# Reading an Antibody Interface on Glycine Cleavage System H Protein

The target is the bacterial glycine cleavage system H protein, the small carrier that shuttles a lipoyl-bound intermediate between the enzymes of glycine breakdown. The binder is an antibody Fv, one heavy-chain and one light-chain variable domain. Everything here is computed, not measured: the complexes are modelled, and the effects on binding are predictions read from those models.

Target: MAEYLYNKTHEYLARKDGEYTVGISEFAVQELGDITFVELPAAGSEFRRGEPFATVESVKAVSEVYAPVDMAIVSVNEELAEHPELLNEDPLGNGYFAVVRVMDQSQISDLISDEDYKAMDKSGN

Starting design: VH: EVQLVESGGGLVQPGGSLRLSCAASGFRFNNYAMNWVRQAPGKGLEWVSYITSLGRRIYYADSVKGRFTISRDNAKNSLYLQMNSLRAEDTAVYYCARAAGDIRGDRWFDHWGQGTLVTVSS VL: DIQLTQSPSSLSASVGDRVTITCQASQDIDDYLNWYQQKPGKAPKLLIYDADTLQTGVPSRFSGSGSGTDFTFTISSLQPEDIATYYCQQFDRPSLFTFGGGTKVEIK

Folding the sequences together gives this model.
């Protein structure tokens, strides 16, 4: 059973069987609309919390995707780069961006629980 | 304090080239997409070009496509605009502007430099 | 492409007057419309984003409203330092930012 933790910019860190994945929330995908392009980082790259690690383009917008924690990229979801619509179809599953190693475990406690994220006022307007 | 300082403007003949620079400080430059916006003397604002924080997506206004090249050097906190095949209608003050927004996209320009004047005249 | 039509192109008002500027989009842009102030010889300054949200440090006499295609910018009590040209701006699609033609505000 995956546990999903979020930041305020709508990225998630999910843990399953000792591995971490990063992606964007269902809310973020709904706000973006139809996804046309995803740029993923190179494996082996490192990102500080709050640093952009990927870019998403939809029919409406271009958005930066920010690292929720200090992390190193173990591998990327190459299926997502080839089939960006996976984000629309399954953002929490097959639409993940990357498998990562969390470089500062203490930062996980700063993330928003799934329950609190669902209760959060996400309106920009 | 966020600061953006443009340089490299000047007088150039039609058909010439010029390279503008924008030095950024007071914020993490590599976290932000950046823009060039220009304003001809006595005229309104015109967006010129956009580059994502990692430099991997780049967009141009139709009026400059094929002649201008935006680039950035995140290690130097610098944004650039290479302008080739310059025309009289490219005469303007050129502003460096930081993009801002949320997951719905970058939608506004929250910080601007003071601009650098480019004059294209024979 | 989306066009923005600002009205009026210029106006003159007395200190203390309520000033209203409109911006009309050629198609529905939700609330994704922003307002900038540009004083003579200076760079533009963001005042309002997403139709009605005041940027940090902007005086409360400035306000915005609207959604869809019709947007309004208001100065509730015009001050001498508000002499400027005001621009609306929107983002539509990757690769396009559009500005209105501007509204020059002067003091009588």
């Amino acid at each position: 059973m995956a546990e999903y933790l979020y930041n305020k910019t709508h990225e998630y860190l999910a843990r399953k069987d000792g591995e971490y994945t990063v992606g964007i929330s269902e809310f973020a995908v709904q706000e973006l609309g139809d996804i046309t392009f995803v740029e993923l980082p190179a494996a082996g790259s490192e990102f500080r919390r709050g640093e952009p690690f990927a870019t998403v383009e939809s029919v409406k917008a271009v958005s930066e995707v920010y690292a929720p924690v200090d992390m190193a990229i173990v591998s990327v979801n190459e299926e997502l780069a080839e089939h960006p619509e996976l984000l629309n179809e399954d953002p929490l599953g097959n639409g993940y961006f990357a498998v990562v190693r969390v470089m500062d475990q203490s930062q996980i406690s700063d993330l928003i629980s799934d329950e609190d994220y669902k209760a959060m006022d996400k309106s920009g307007n | 304090e966020v600061q953006l300082v443009e340089s490299g403007g000047g007088l150039v003949q039609p058909g010439g080239s010029l390279r503008l620079s924008c030095a950024a400080s007071g914020f993490r430059f590599n976290n932000y997409a950046m823009n060039w916006v220009r304003q001809a003397p006595g005229k309104g604002l015109e967006w010129v070009s956009y580059i994502t924080s990692l430099g991997r997506r780049i967009y141009y206004a139709d009026s400059v496509k094929g002649r201008f090249t935006i680039s950035r050097d995140n290690a130097k906190n610098s944004l650039y605009l290479q302008m080739n095949s310059l025309r009289a209608e490219d005469t303007a003050v050129y502003y460096c502007a930081r993009a801002a927004g949320d997951i719905r996209g970058d939608r506004w320009f929250d910080h601007w430099g003071q601009g650098t004047l480019v004059t294209v005249s024979s | 492409d989306i066009q923005l039509t600002q009205s009026p192109s210029s106006l003159s008002a007395s200190v203390g007057d309520r000033v209203t500027i409109t911006c009309q989009a050629s198609q529905d842009i939700d609330d994704y419309l922003n307002w900038y102030q540009q004083k003579p010889g200076k760079a533009p300054k963001l005042l309002i984003y997403d139709a009605d949200t005041l940027q940090t440090g902007v005086p409360s006499r400035f306000s915005g409203s609207g959604s869809g295609t019709d947007f309004t910018f208001t100065i509730s009590s015009l001050q001498p330092e508000d002499i400027a040209t005001y621009y609306c701006q929107q983002f539509d699609r990757p690769s396009l930012f559009t500005f209105g033609g501007g509204t020059k505000v002067e003091i009588k």

Residues are numbered sequentially along each chain, not by an antibody scheme.

In the starting model, the heavy chain does most of the work. In CDR-H1, N30 hydrogen-bonds to target E51 and N31 to the backbone of target G50. In CDR-H2, S53 hydrogen-bonds to target E64, R56 and R57 form salt bridges with target E39 and E57, and Y59 hydrogen-bonds to E57 while packing on V62. In CDR-H3, I103 sits against target H10, A28, E31 and L32. The light chain adds F91 and P94, which rest on target A61 and V62. The surface mixes acidic side chains with small greasy patches.

Each round changes the current parent, and a substitution is carried forward only if the predicted binding improves.

## Round 1: heavy-chain L54K and R56W

What happens when two CDR-H2 neighbors change character together? In the parent, heavy-chain L54 only grazes target P52, F53 and A54, while heavy-chain R56 packs on target E39 and pairs with its charge.

Result: the pair is expected to help, and it becomes the new parent. K54 now forms a salt bridge with target E51 and packs on P52. W56 gives up the charge pairing but lies over E39, P41, F53 and A54. A likely reason is that lysine suits the acidic E51 while tryptophan offers a broad surface to the greasy patch, though the two effects can't be separated.

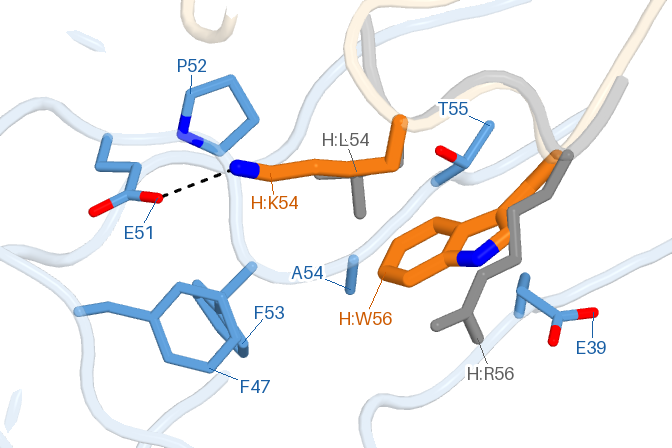
Heavy-chain L54K and R56W near target E39, E51, P52, F53 and A54, with old side chains gray, new ones orange and target residues blue. Here and below, any dashes link polar atoms that lie close in one sampled model; the text goes by what most predictions agree on, which may be fewer bonds.

## Round 2: heavy-chain N31T, W56G and D102N

Can three positions across the heavy-chain loops change at once? N31 packs on target P52, W56 covers E39, P41, F53 and A54, and D102 makes slight contact with S63.

Result: the trio is expected to hurt, so the parent stays. T31 still packs on P52 and N102 still grazes S63, but G56 keeps only a faint touch on E39. The backbone hydrogen bond from heavy-chain G105 to target S63 also goes. Glycine has no side chain to replace the lost tryptophan surface, which probably matters, although the round doesn't isolate it.

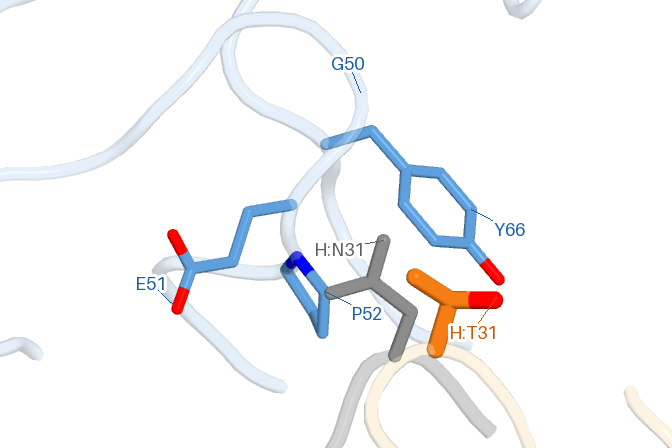
Heavy-chain N31T near target G50, E51 and P52.

## Round 3: heavy-chain Y59P

How does proline do at the end of CDR-H2? Y59 hydrogen-bonds to target E57 and packs on both E57 and V62.

Result: this single substitution is expected to hurt badly, and the parent stays. The model can't place P59 reliably against the target. Proline has neither the hydroxyl nor the aromatic ring of tyrosine, so losing both the polar and the greasy contact is a reasonable explanation.

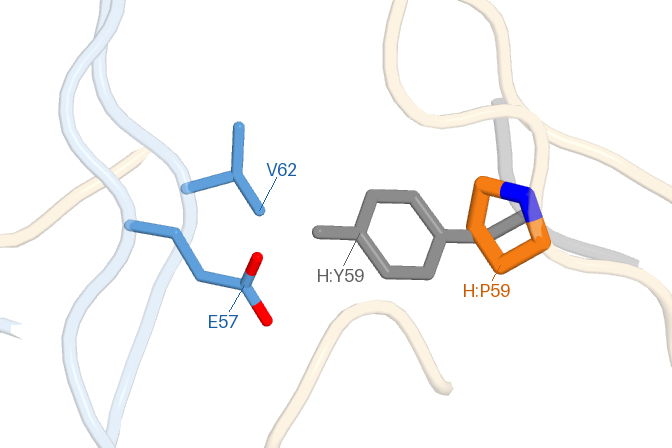
Heavy-chain Y59P beside target E57 and V62.

## Round 4: heavy-chain I103A

What if a CDR-H3 side chain shrinks? I103 packs on target H10 and A28, and its backbone hydrogen-bonds to S63.

Result: the substitution is expected to help, giving a new parent. A103 keeps the S63 bond, gains a backbone-to-backbone hydrogen bond with target T9, and packs on H10 and I24. Its neighbors D102 and R104 also pick up contact with H10, and D102 with T9. The smaller side chain may let the loop settle closer.

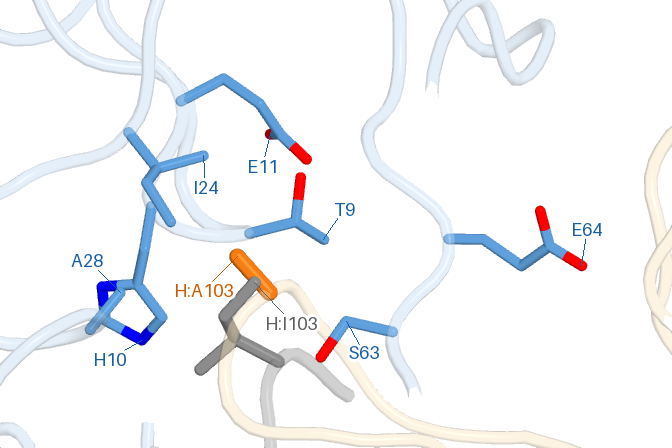
Heavy-chain I103A among target T9, H10, I24, A28 and S63.

## Round 5: light-chain L96I

Does the shape of a greasy side chain matter in CDR-L3? L96 lightly touches target V62.

Result: the swap is expected to hurt, and the parent stays. I96 has no lasting contact with the target. Elsewhere, heavy-chain K54 loses its salt bridge with E51, and W56 trades F53 for T55. Leucine and isoleucine are equally greasy, so shape is the likelier culprit, but the contacts don't show why the effect spreads so far.

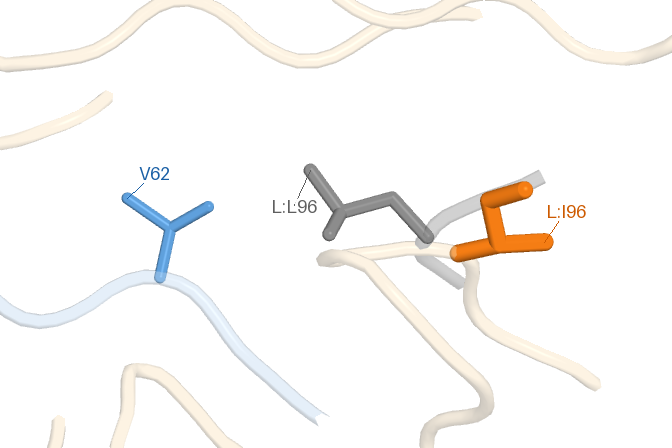
Light-chain L96I next to target V62.

## Round 6: heavy-chain R28T

What does the positive charge at the edge of CDR-H1 contribute? R28 sits near target R48, which carries the same charge.

Result: this substitution is expected to make little difference, so the parent stays. T28 makes no steady contact. Light-chain D30 also loses its salt bridge with target K60, so relief from one unfavorable pairing may be offset by the loss of a favorable one.

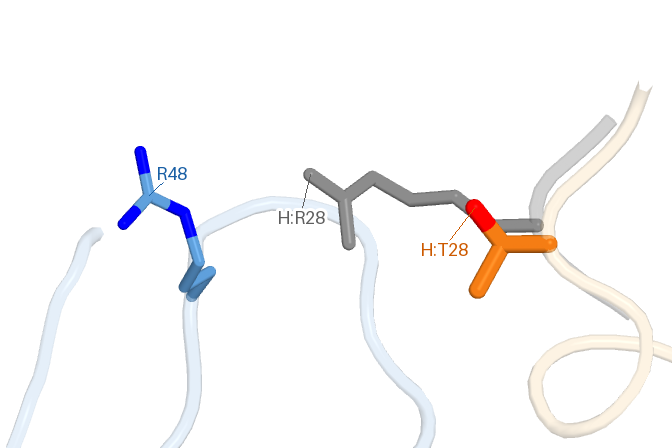
Heavy-chain R28T near target R48.

## Round 7: heavy-chain N31W, R104L and D106S

Can CDR-H1 and CDR-H3 change together? N31 packs on target E51 and P52. R104 packs on H10, F27, A28 and E31. D106 shares a backbone-to-backbone hydrogen bond with V62 but lies close to E64, another acid.

Result: the trio is expected to help and becomes the new parent. W31 spreads over target R48, G50, E51 and P52, L104 keeps H10, A28 and E31, and S106 only brushes its surroundings. Light-chain R93 gains a backbone-to-backbone hydrogen bond with K60 and packs on A61. The larger aromatic surface at 31 is a plausible contributor, but no single change can claim the gain.

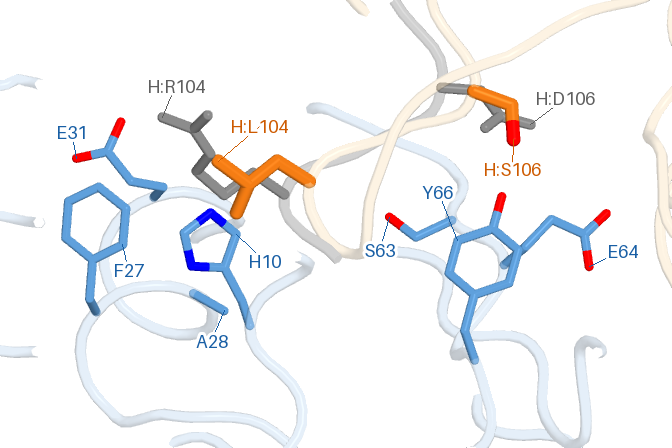
Heavy-chain R104L and D106S near target H10, A28, E31, V62's neighbor S63, and E64.

## Round 8: light-chain Y32N

Does CDR-L1 need an aromatic ring here? Y32 has only a glancing contact with target E31.

Result: the substitution is expected to hurt, and the parent stays. N32 has no steady contact, and heavy-chain K54 stops packing on P52, while Y59 regains E57. Asparagine is smaller and lacks the ring, which may matter, but such slim contacts explain little.

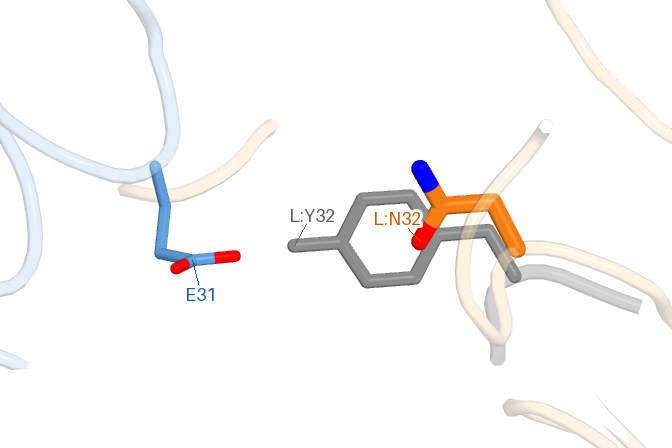
Light-chain Y32N near target E31.

## Round 9: heavy-chain R28G, A103E and G105L

How much change can the CDR-H3 tip absorb? R28 grazes target R48. A103 bonds through its backbone to T9 and S63, and G105 through its backbone to S63.

Result: the trio is expected to hurt badly, so the parent stays. G28 and E103 make no steady contact. L105 packs on L32 and L104 takes up a backbone hydrogen bond to S63, but D102 loses T9 and H10. A larger, charged side chain at 103 probably disturbs a closely fitted loop, though the three changes can't be told apart.

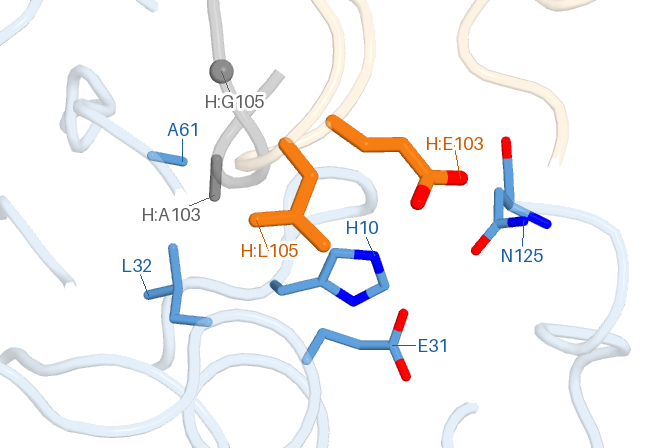
Heavy-chain A103E and G105L near target H10, E31 and L32, with the old binder laid onto the new pose.

## Round 10: heavy-chain S53W

Is there room for a large ring at the tip of CDR-H2? S53 packs on target P52 and hydrogen-bonds to E64 through both its backbone and its side chain.

Result: the substitution is expected to hurt, and the parent stays. W53 packs on P52, F53 and E64 and hydrogen-bonds to T55, yet neighboring K54 loses both its salt bridge with E51 and its packing on P52. The bulk at 53 likely displaces the lysine.

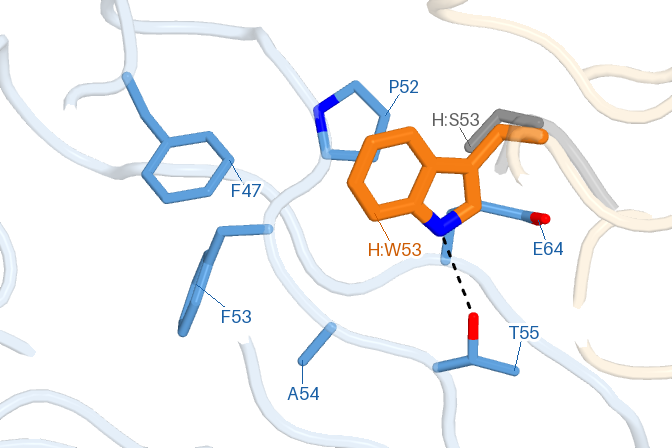
Heavy-chain S53W near target P52, F53, T55 and E64.

## Round 11: heavy-chain K54S and R57K

Are these two basic residues replaceable? K54 pairs with target E51 and packs on P52, while R57 pairs with E57 and packs on F37.

Result: the pair is expected to hurt, so the parent stays. S54 hydrogen-bonds to E39 instead, and K57 keeps the E57 salt bridge but not F37. Light-chain D30 also loses K60. Serine has no charge to offer E51, a probable part of the cost.

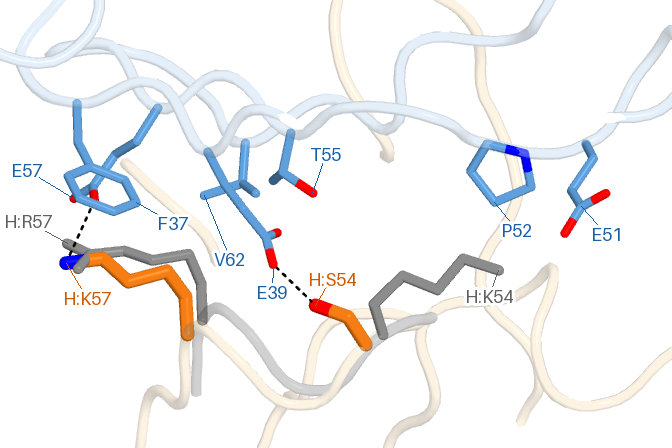
Heavy-chain K54S and R57K near target F37, E39, E51, P52 and E57.

## Round 12: heavy-chain W31Y and Y50N, light-chain Y32F

Can three aromatic positions be varied together? Heavy-chain W31 packs on target R48, G50, E51 and P52, heavy-chain Y50 packs on V62, and light-chain Y32 skims E31.

Result: binding is expected to stay about level, and the parent stays. Y31 retains G50, E51 and P52, whereas N50 and F32 have no steady contact. Tyrosine is still a large aromatic, which may be why position 31 tolerates it, though compensating effects can't be ruled out.

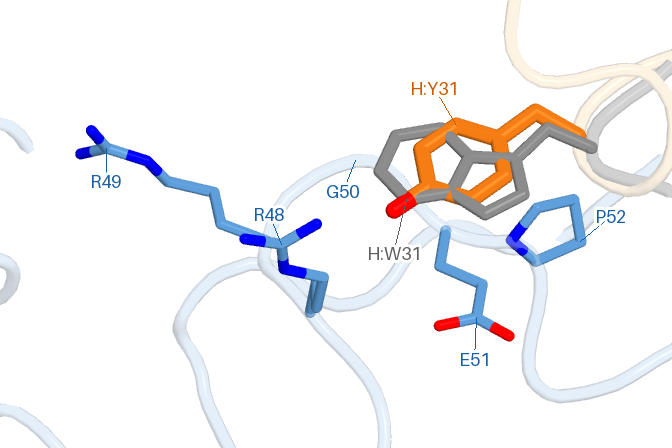
Heavy-chain W31Y over target R48, G50, E51 and P52.

## Round 13: heavy-chain A33Y

What does a large side chain do at the base of CDR-H1? A33 barely reaches target E64.

Result: this substitution is expected to hurt badly, and the parent stays. On paper Y33 gains plenty: hydrogen bonds to the backbone of V62 and S63, and packing on V62, S63 and E64. The contacts don't explain the loss; crowding by the much larger side chain is one possibility.

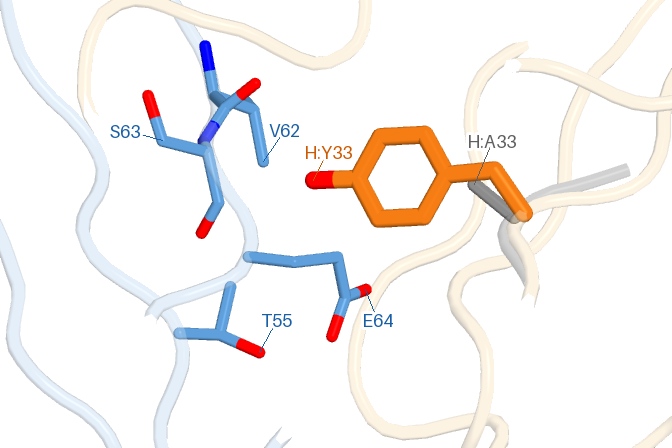
Heavy-chain A33Y near target V62, S63 and E64.

## Round 14: heavy-chain A33V and S106R, light-chain F91W

Do larger side chains fit at three spots around the center? Heavy-chain A33 grazes target E64, heavy-chain S106 brushes V62, E64 and Y66, and light-chain F91 packs on A61.

Result: the trio is expected to hurt, and the parent stays. V33 packs on E64, but R106 merely brushes S123 and W91 has only light contact with K60 and A61. Light-chain R93 loses its salt bridge with E57, and that lost charge pairing may account for some of the drop.

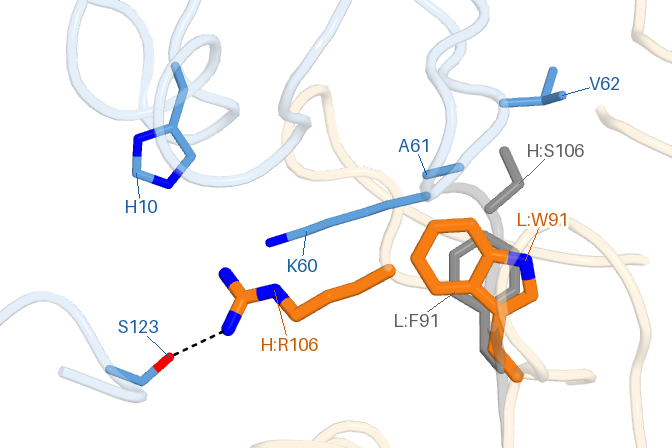
Heavy-chain S106R and light-chain F91W near target K60, A61, V62 and S123, with the old binder laid onto the new pose.

## The final design

The overall best is the parent set in round 7. It carries heavy-chain N31W, L54K, R56W, I103A, R104L and D106S, and is predicted to bind far better than the starting design.

Final design: VH: EVQLVESGGGLVQPGGSLRLSCAASGFRFNWYAMNWVRQAPGKGLEWVSYITSKGWRIYYADSVKGRFTISRDNAKNSLYLQMNSLRAEDTAVYYCARAAGDALGSRWFDHWGQGTLVTVSS VL: DIQLTQSPSSLSASVGDRVTITCQASQDIDDYLNWYQQKPGKAPKLLIYDADTLQTGVPSRFSGSGSGTDFTFTISSLQPEDIATYYCQQFDRPSLFTFGGGTKVEIK

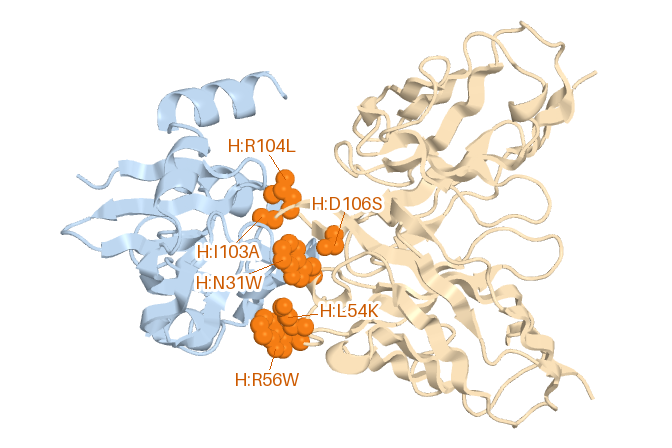
The whole final complex, with the target pale blue, the binder pale orange and the side chains that differ from the start shown as orange spheres.

## What this target wants from a binder

The predictions favor a CDR-H2 that answers acids with bases and greasy patches with rings. Heavy-chain K54 faces target E51, R57 faces E57, and W56 covers E39, F53 and A54. These residues were only changed in company, so their individual shares remain uncertain. Y59 has firmer support: replacing it alone with proline is predicted to be very costly. S53 should stay small, since tryptophan there looks harmful.

In CDR-H1, position 31 seems to favor a large aromatic over target G50, E51 and P52, while position 33 is best left as alanine. In CDR-H3, alanine at 103 is predicted to beat isoleucine, with backbone hydrogen bonds to target T9 and S63. Leucine at 104 and serine at 106 came in with a winning group, so their own value is unproven.

On the light chain, the predictions favor keeping L96 beside target V62 and Y32 over asparagine. R93 and D30 pair with target E57 and K60, and they are worth preserving, although neither was tested directly. The main things to avoid are bulk at heavy-chain 33 and 53, proline at 59, and the loss of charge partners for the target's acids.